Interviewer: An alanine in a loop, followed by three aromatic residues, marks this site on a DUF4773 domain-containing protein from Bdelloidea.

The target sequence is: MFYSLFFLITLSIATDLSYGMKPNWPGSYNVTPLCNQEMCCCLSGEVQVKEVAYFFMTISGKLAGQCNGLSTFFLPAMKPSTYSTKLPIVGVINLSEDSSTVTVESPIGTQCNGRAIRQ

The starting binder is a nanobody, numbered sequentially rather than by an antibody scheme: QVQLQESGGGLVQAGGSLRLSCAASGFTVSTYIMGWYRQAPGKEREFVAAILTKGSTFYADSVKGRFTISRDNAKNTVYLQMNSLKPEDTAVYYCAALTFTTGSALEYWGQGTQVTVSS

Structure prediction before any mutation:
């Protein structure tokens, strides 16, 4: 009886965590202040992440700051099955456990890190 | 006009092999990301395999080591070699072609070919 109760609790918790641990990358995100536009090329305004054929996604949006004249970007990528991925040139992209917040860890330095919150 | 036509599906016993073909017209297969997807009755369509424009290949965990995607540029055709087939591989298999243009993703799908694996 005691082991049966423990098993049911453990199975219930594992099922809930597995379901809640699924990242949801696609969506619209609003960039929040973090990245220093005087020193860095920063995300600006709204960022769109669209799923393409289940396995892929596109990331697009606006840029501001030291971007060598670029004001928009469009980046295809594989859709991650985890809450973190590394994109070439951009850095490490993290998604919060509730999939509400994306952060960017810049390879240049923390003054160039980014953050966007799901609309 | 882009068209994809799958062929090679059929009935096969568990443990057997089958090779699917996807003949493409209206584009060159080496310039698109080519992929195979499958959908079993009552389930969502799922990713099986992809070959990128540069030739790198990717597989769903459930088919790794058993399935091989390949490309024949001379015949403008993509193949899925399916070995060690299991009843759970029973599905309609779809060929897909993906390309990313300026600010957009384009995806094209074939009509599907039925694969049935008997126990």
């Amino acid at each position: 009886m005691f082991y049966s109760l423990f098993f049911l609790i453990t199975l219930s918790i594992a099922t809930d965590l597995s379901y809640g641990m699924k990242p949801n990358w696609p969506g619209s995100y609003n960039v929040t202040p973090l990245c220093n536009q005087e020193m860095c090329c920063c995300l600006s305004g709204e960022v769109q992440v669209k799923e393409v054929a289940y396995f892929f996604m596109t990331i697009s949006g606006k840029l501001a700051g030291q971007c060598n004249g670029l004001s928009t970007f469009f980046l295809p990528a594989m859709k991650p099955s985890t809450y973190s991925t590394k994109l070439p040139i951009v850095g490490v992209i993290n998604l919060s456990e509730d999939s509400s917040t994306v952060t960017v860890e810049s390879p240049i330095g923390t003054q160039c890190n980014g953050r966007a919150i799901r609309q | 006009q882009v068209q994809l036509q799958e062929s090679g599906g059929g009935l096969v016993q568990a443990g057997g092999s089958l090779r699917l073909s996807c003949a493409a017209s209206g584009f060159t297969v080496s310039t698109y990301i080519m992929g195979w997807y499958r959908q079993a009755p009552g389930k969502e369509r799922e990713f099986v395999a992809a070959i990128l424009t540069k030739g790198s290949t990717f597989y769903a965990d459930s088919v790794k080591g058993r399935f091989t995607i390949s490309r024949d540029n001379a015949k403008n055709t993509v193949y899925l070699q399916m070995n060690s087939l299991k009843p759970e591989d029973t599905a309609v298999y779809y060929c897909a072609a993906l390309t990313f243009t300026t600010g957009s993703a384009l995806e094209y799908w074939g009509q599907g070919t039925q694969v049935t694996v008997s126990s």

How do they meet?

Designer: The nanobody's framework residues Tyr37 and Trp109 lie against that alanine, target Ala53. CDR1 and CDR2 meet target Phe56, while CDR3 reaches across neighbouring strands. All structures and binding changes here are a computational model's predictions, not measurements.

Interviewer: Each mutant is compared with the template, the best nanobody so far. What does Ile33→Phe/Leu98→Gly do?

Designer: It is predicted to weaken binding. In the template, Ile33 in CDR1 and Leu98 in CDR3 both touch target Phe56, and Leu98 also covers target Ala53. The mutant has no reliable placement, so crowding by phenylalanine and a gap left by glycine are only possibilities.

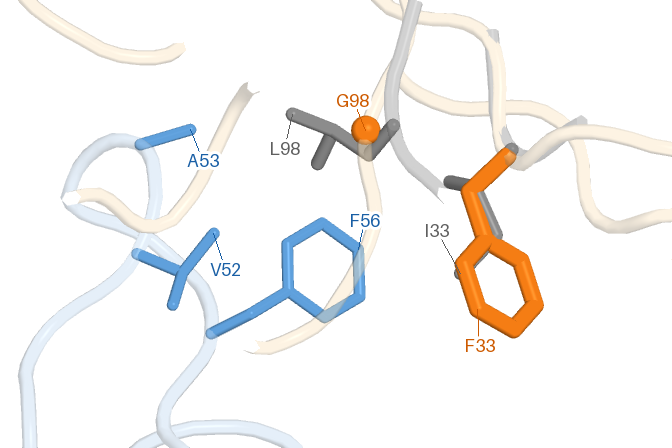
Ile33→Phe/Leu98→Gly is overlaid on the template's pose near target Val52, Ala53 and Phe56, with old side chains gray, new ones orange and target residues blue. In every panel, a dashed line is a polar contact in that particular model; a bond that most other predictions lack is treated as absent in the text.

Interviewer: And Ser104→Glu, in CDR3?

Designer: The predicted effect is positive, and this becomes the template. Both side chains only graze target Phe74, so the contacts don't explain the gain.

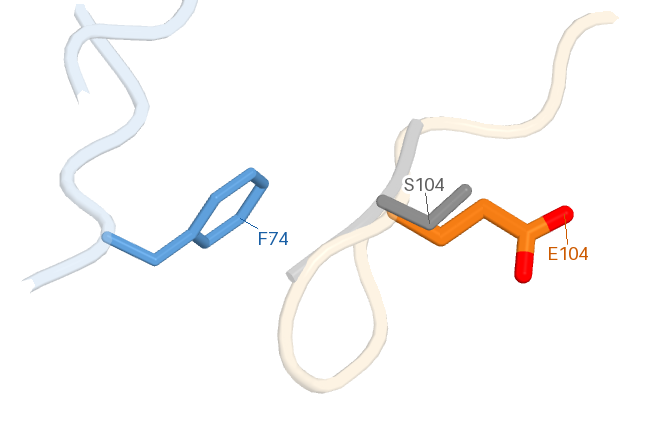
Ser104→Glu appears beside target Phe74.

Interviewer: What about Ile33→Leu?

Designer: That is predicted to weaken binding. Leucine still meets target Phe56, but binder Leu52 loses that ring and binder Phe58 loses target Phe55. Moving the side chain's branch point may disturb CDR2 packing.

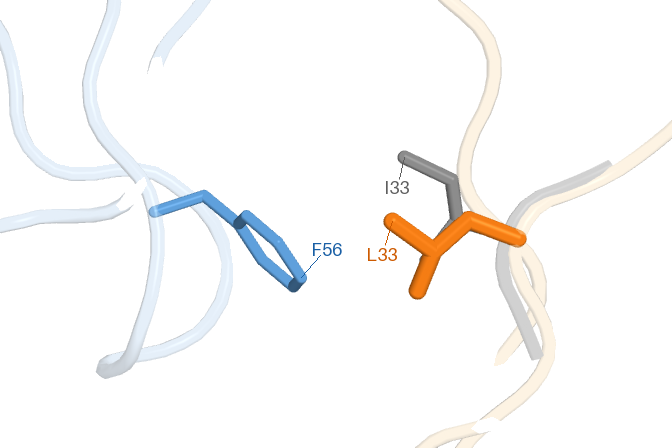
Ile33→Leu is shown with target Phe56.

Interviewer: How does Leu98→Ile/Gly103→Lys fare?

Designer: It is predicted to strengthen binding, and both mutations join the template. Leu98 touches target Val52, Ala53 and Phe56, whereas isoleucine here keeps only Ala53. Position 103 skims target Phe74 either way. Elsewhere, binder Glu107 gains a hydrogen bond to the target's Ala53 backbone and binder Phe100 leaves target Phe74. CDR3 may be resettling, but neither mutation can take sole credit.

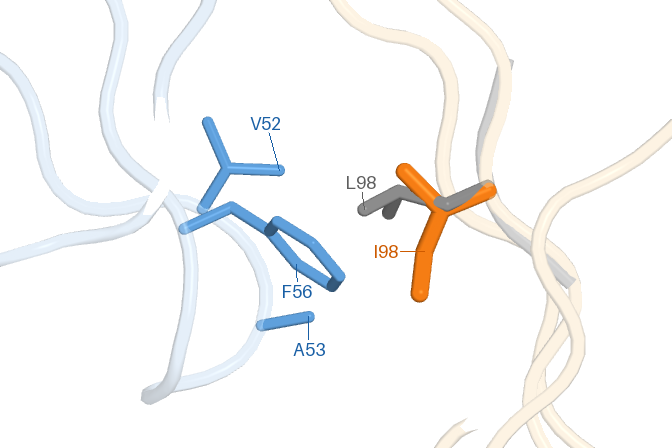
Leu98→Ile is drawn with target Val52, Ala53 and Phe56.

Interviewer: And Ile33→Asn/Phe58→Trp?

Designer: The predicted effect is neutral, so the template stays. Asparagine keeps the contact with target Phe56, and tryptophan those with target Phe55 and Met78. Binder Ala50 picks up target Phe55, while binder Phe100 loses target Val52 and binder Glu107 loses its hydrogen bond. Gains and losses may cancel.

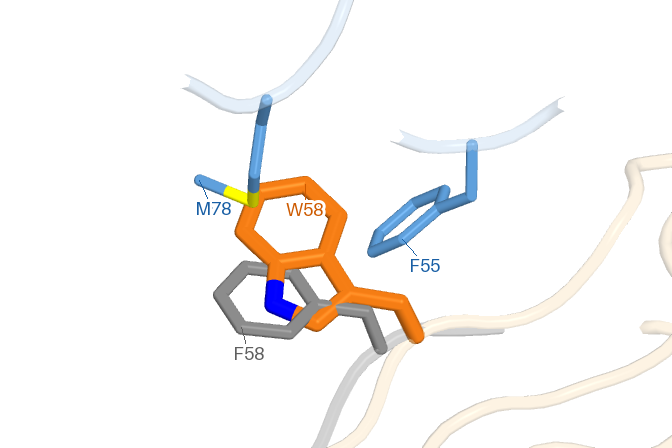
Phe58→Trp appears with target Phe55 and Met78.

Interviewer: What comes of Phe100→Leu/Glu104→Met?

Designer: The predicted effect is strongly negative. Leucine keeps target Val52 and Pro76 but trades Thr58 for Phe56, while methionine, like glutamate, hardly reaches target Phe74. Losing the ring, the charge or both could be responsible.

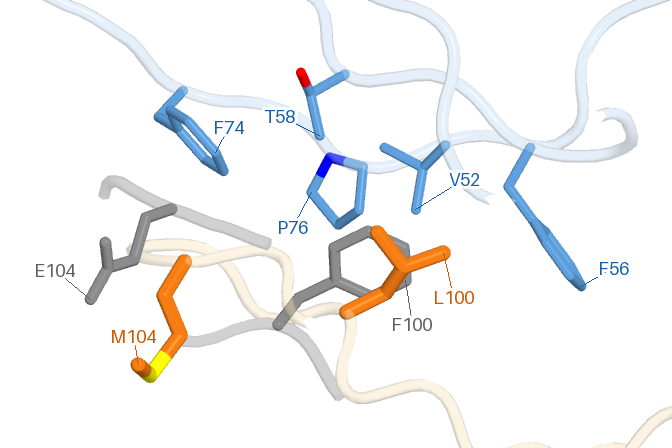
Phe100→Leu/Glu104→Met is shown with target Val52, Phe56, Thr58, Phe74 and Pro76.

Interviewer: And Ile98→Asn/Ala105→Val?

Designer: That pair is predicted to weaken binding greatly. In the template, Ile98 rests on target Ala53 and Ala105 on target Val52. The mutant's pose is uncertain, but a polar amide may suit this greasy patch poorly, or valine may lack room.

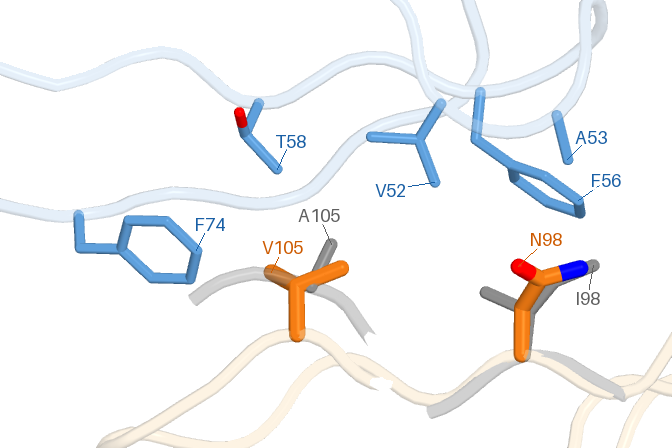
Ile98→Asn/Ala105→Val is overlaid on the template's pose near target Val52, Ala53 and Phe56.

Interviewer: What does Thr102→Ser do?

Designer: Predicted binding is about the same, and threonine stays. Both residues merely brush target Phe74, so the methyl group seems dispensable.

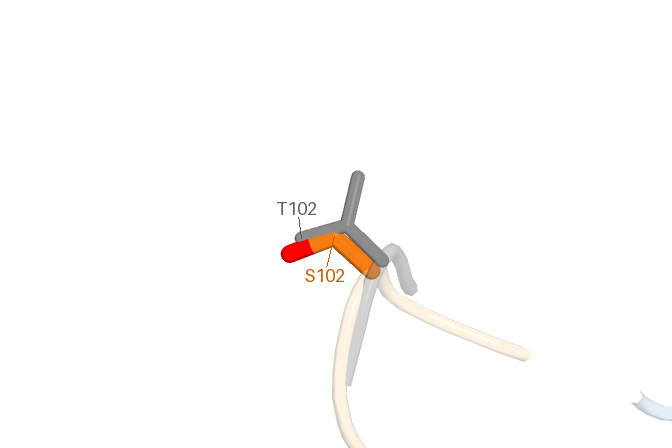
Thr102→Ser is shown with no target residue close enough to draw.

Interviewer: And Phe100→Asn?

Designer: It is predicted to weaken binding sharply. The template's ring spans target Val52, Thr58 and Pro76. A small polar amide probably cannot cover that surface, though the mutant cannot be placed with confidence.

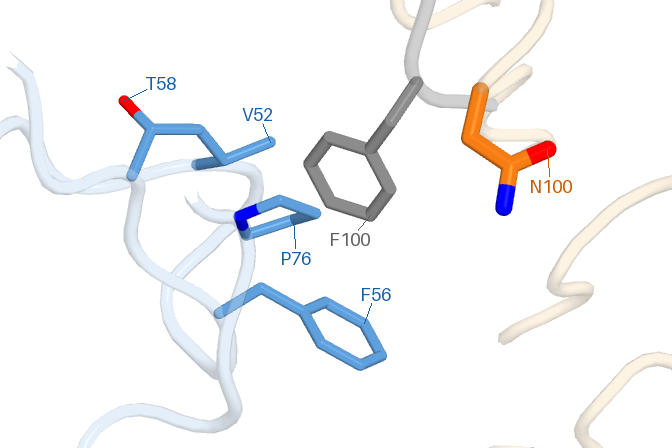
Phe100→Asn is overlaid on the template's pose near target Val52, Phe56, Thr58 and Pro76.

Interviewer: How about Thr101→Met/Ala105→Leu?

Designer: The predicted effect is large and negative, with no trustworthy pose. The template's Thr101 scarcely meets target Phe74, whereas its Ala105 sits against target Val52. Both mutants that enlarge Ala105 fare badly, suggesting a tight space, but each carries a second mutation.

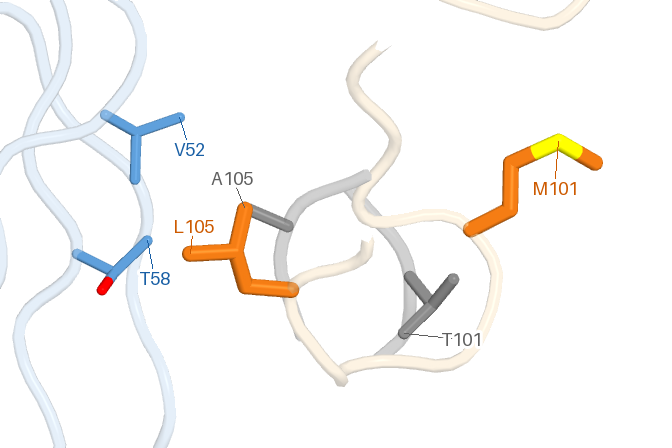
Thr101→Met/Ala105→Leu appears with target Val52 and Thr58.

Interviewer: And Thr101→Ala?

Designer: Predicted binding hardly changes, and the template stands. The faint contact with target Phe74 disappears, while binder Lys103 settles against that ring, perhaps compensating.

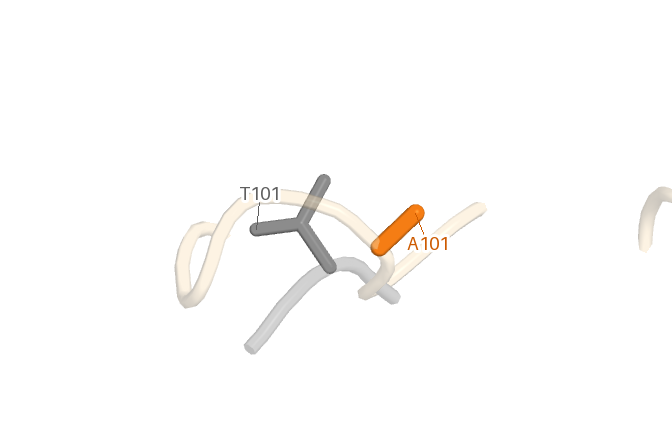
Thr101→Ala appears with no target residue near enough to draw.

Interviewer: What about Phe100→Tyr/Lys103→Val?

Designer: The predicted effect is neutral, and neither is kept. Tyrosine holds target Thr58 and Pro76 and exchanges Val52 for Phe74, which binder position 103 still only grazes. Another aromatic ring seems acceptable, at least in this pairing.

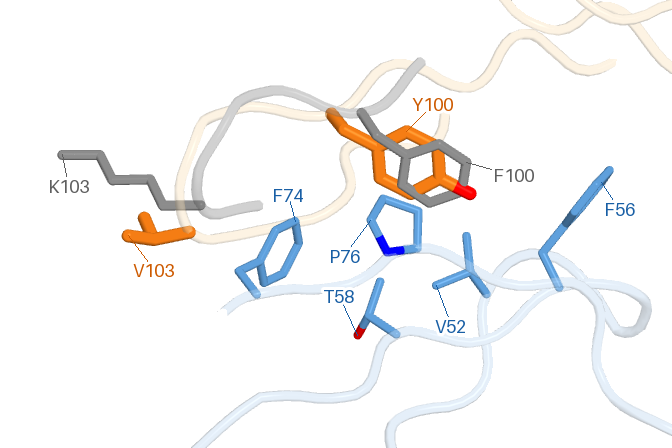
Phe100→Tyr/Lys103→Val is drawn with target Val52, Thr58, Phe74 and Pro76.

Interviewer: And Glu107→Val, further along CDR3?

Designer: It is predicted to strengthen binding and enters the template. Glutamate touches target Val52 and Ala53 and hydrogen-bonds to the Ala53 backbone, while valine simply rests against Ala53. Stripping water from a charged group is costly, and one hydrogen bond may not repay that on a nonpolar surface.

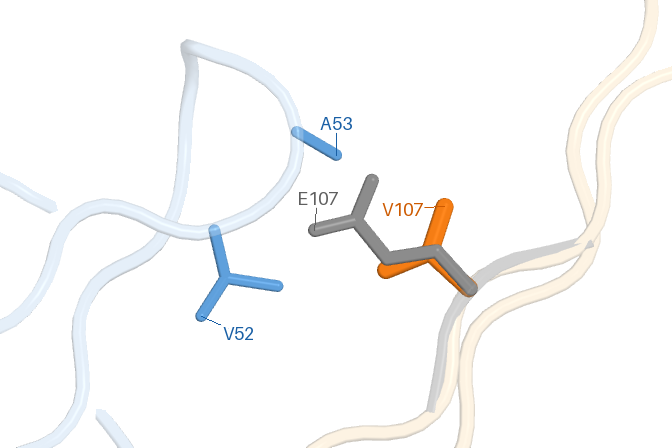
Glu107→Val is shown by target Val52 and Ala53, with the old binder overlaid on the new pose.

Interviewer: What does Leu52→Val/Phe100→Tyr do?

Designer: Binding is predicted to weaken greatly. Binder Leu52 reaches target Phe56, but the shorter valine makes no lasting contact. Tyrosine again swaps target Val52 for Phe74. Since tyrosine is tolerated in the earlier pairing, suspicion falls on the valine, though no mutant isolates it.

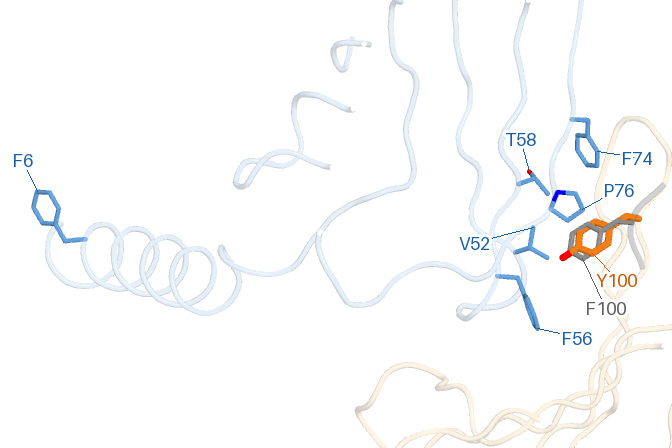
Phe100→Tyr appears with target Val52, Thr58, Phe74 and Pro76.

Interviewer: And Leu52→Trp/Glu104→Asp?

Designer: The predicted effect is negative. Tryptophan keeps target Phe56 and adds Met78, while aspartate, like glutamate, stays at the fringe of target Phe74. The contacts don't account for the loss, and touching more residues need not mean a better fit.

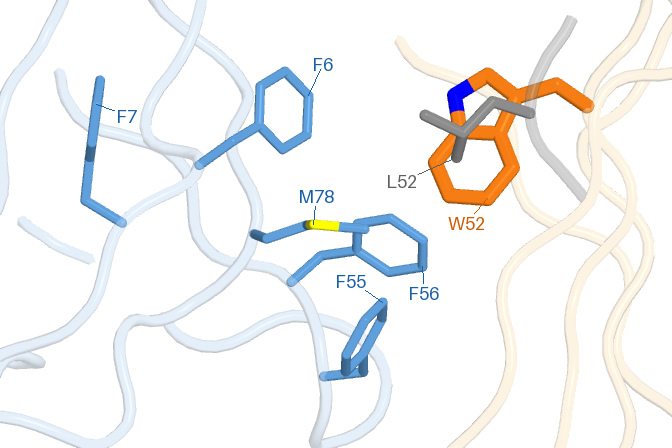
Leu52→Trp is drawn with target Phe55, Phe56 and Met78.

Interviewer: How does Thr101→Asp/Glu104→Leu fare?

Designer: It is predicted to weaken binding severely. Both original residues only skim target Phe74, and the mutant has no dependable pose, so the cause is unclear. Moving the charge might alter the loop's shape.

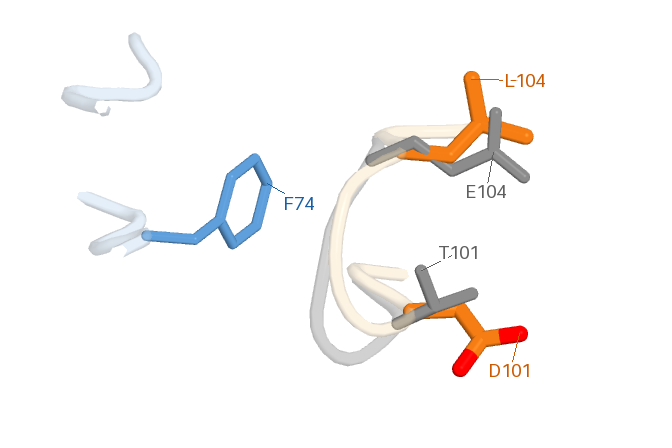
Thr101→Asp/Glu104→Leu appears beside target Phe74.

Interviewer: And Phe100→Leu on its own?

Designer: The predicted effect is strongly negative. Leucine again retains target Val52 and Pro76 and gives up Thr58 for Phe56. This mutation alone is enough for a large loss, which suggests that the position needs a broad, flat ring as well as hydrophobicity.

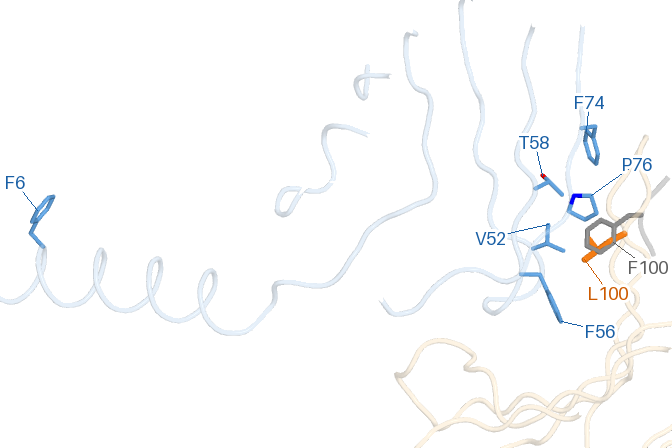
Phe100→Leu is shown with target Val52, Phe56, Thr58 and Pro76.

Interviewer: What about Thr102→Ser/Val107→Leu?

Designer: It is predicted to weaken binding. Position 102 still brushes target Phe74 and position 107 still meets target Ala53, so the contacts give no reason. Serine alone is neutral on an earlier template, which hints that leucine fits less well than compact valine.

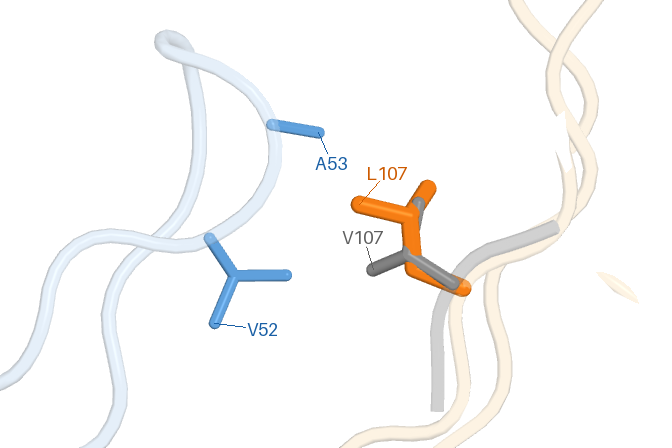
Val107→Leu is drawn with target Val52 and Ala53.

Interviewer: Which design comes out best overall?

Designer: The one carrying Leu98→Ile/Gly103→Lys/Ser104→Glu/Glu107→Val, all in CDR3. It is predicted to bind far more strongly than the start, with moderate confidence in the modelled interface.

Its sequence is: QVQLQESGGGLVQAGGSLRLSCAASGFTVSTYIMGWYRQAPGKEREFVAAILTKGSTFYADSVKGRFTISRDNAKNTVYLQMNSLKPEDTAVYYCAAITFTTKEALVYWGQGTQVTVSS

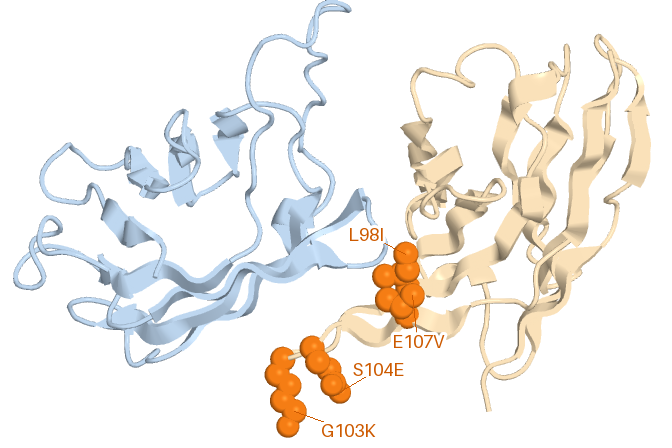
The whole final complex shows the target in pale blue and the binder in pale orange, with side chains that differ from the start as orange spheres.

Interviewer: So what does this target want from a binder?

Designer: The predictions favor mostly nonpolar cover. Target Ala53 is surrounded by binder Ile98, Val107, Trp109 and Tyr37, which also hydrogen-bonds to its backbone. Binder Tyr37, Arg45 and Trp109 meet target Tyr54, and binder Phe47 and Phe58 meet target Phe55, although the framework positions are never varied. Binder Ile33, Leu52 and, in the final model, Ile98 gather around target Phe56.

On the nanobody, the predictions favor an aromatic ring at 100, compact valine at 107, and medium-sized aliphatic side chains at 33, 52 and 98. Glutamate is preferred to serine at 104 despite little contact, while 101 and 102 tolerate small replacements. They argue against removing the ring at 100 or putting leucine at 33. With less certainty, because those mutations come in pairs, they also argue against enlarging Ala105, resizing Leu52, replacing Glu104, or putting glycine or asparagine at 98.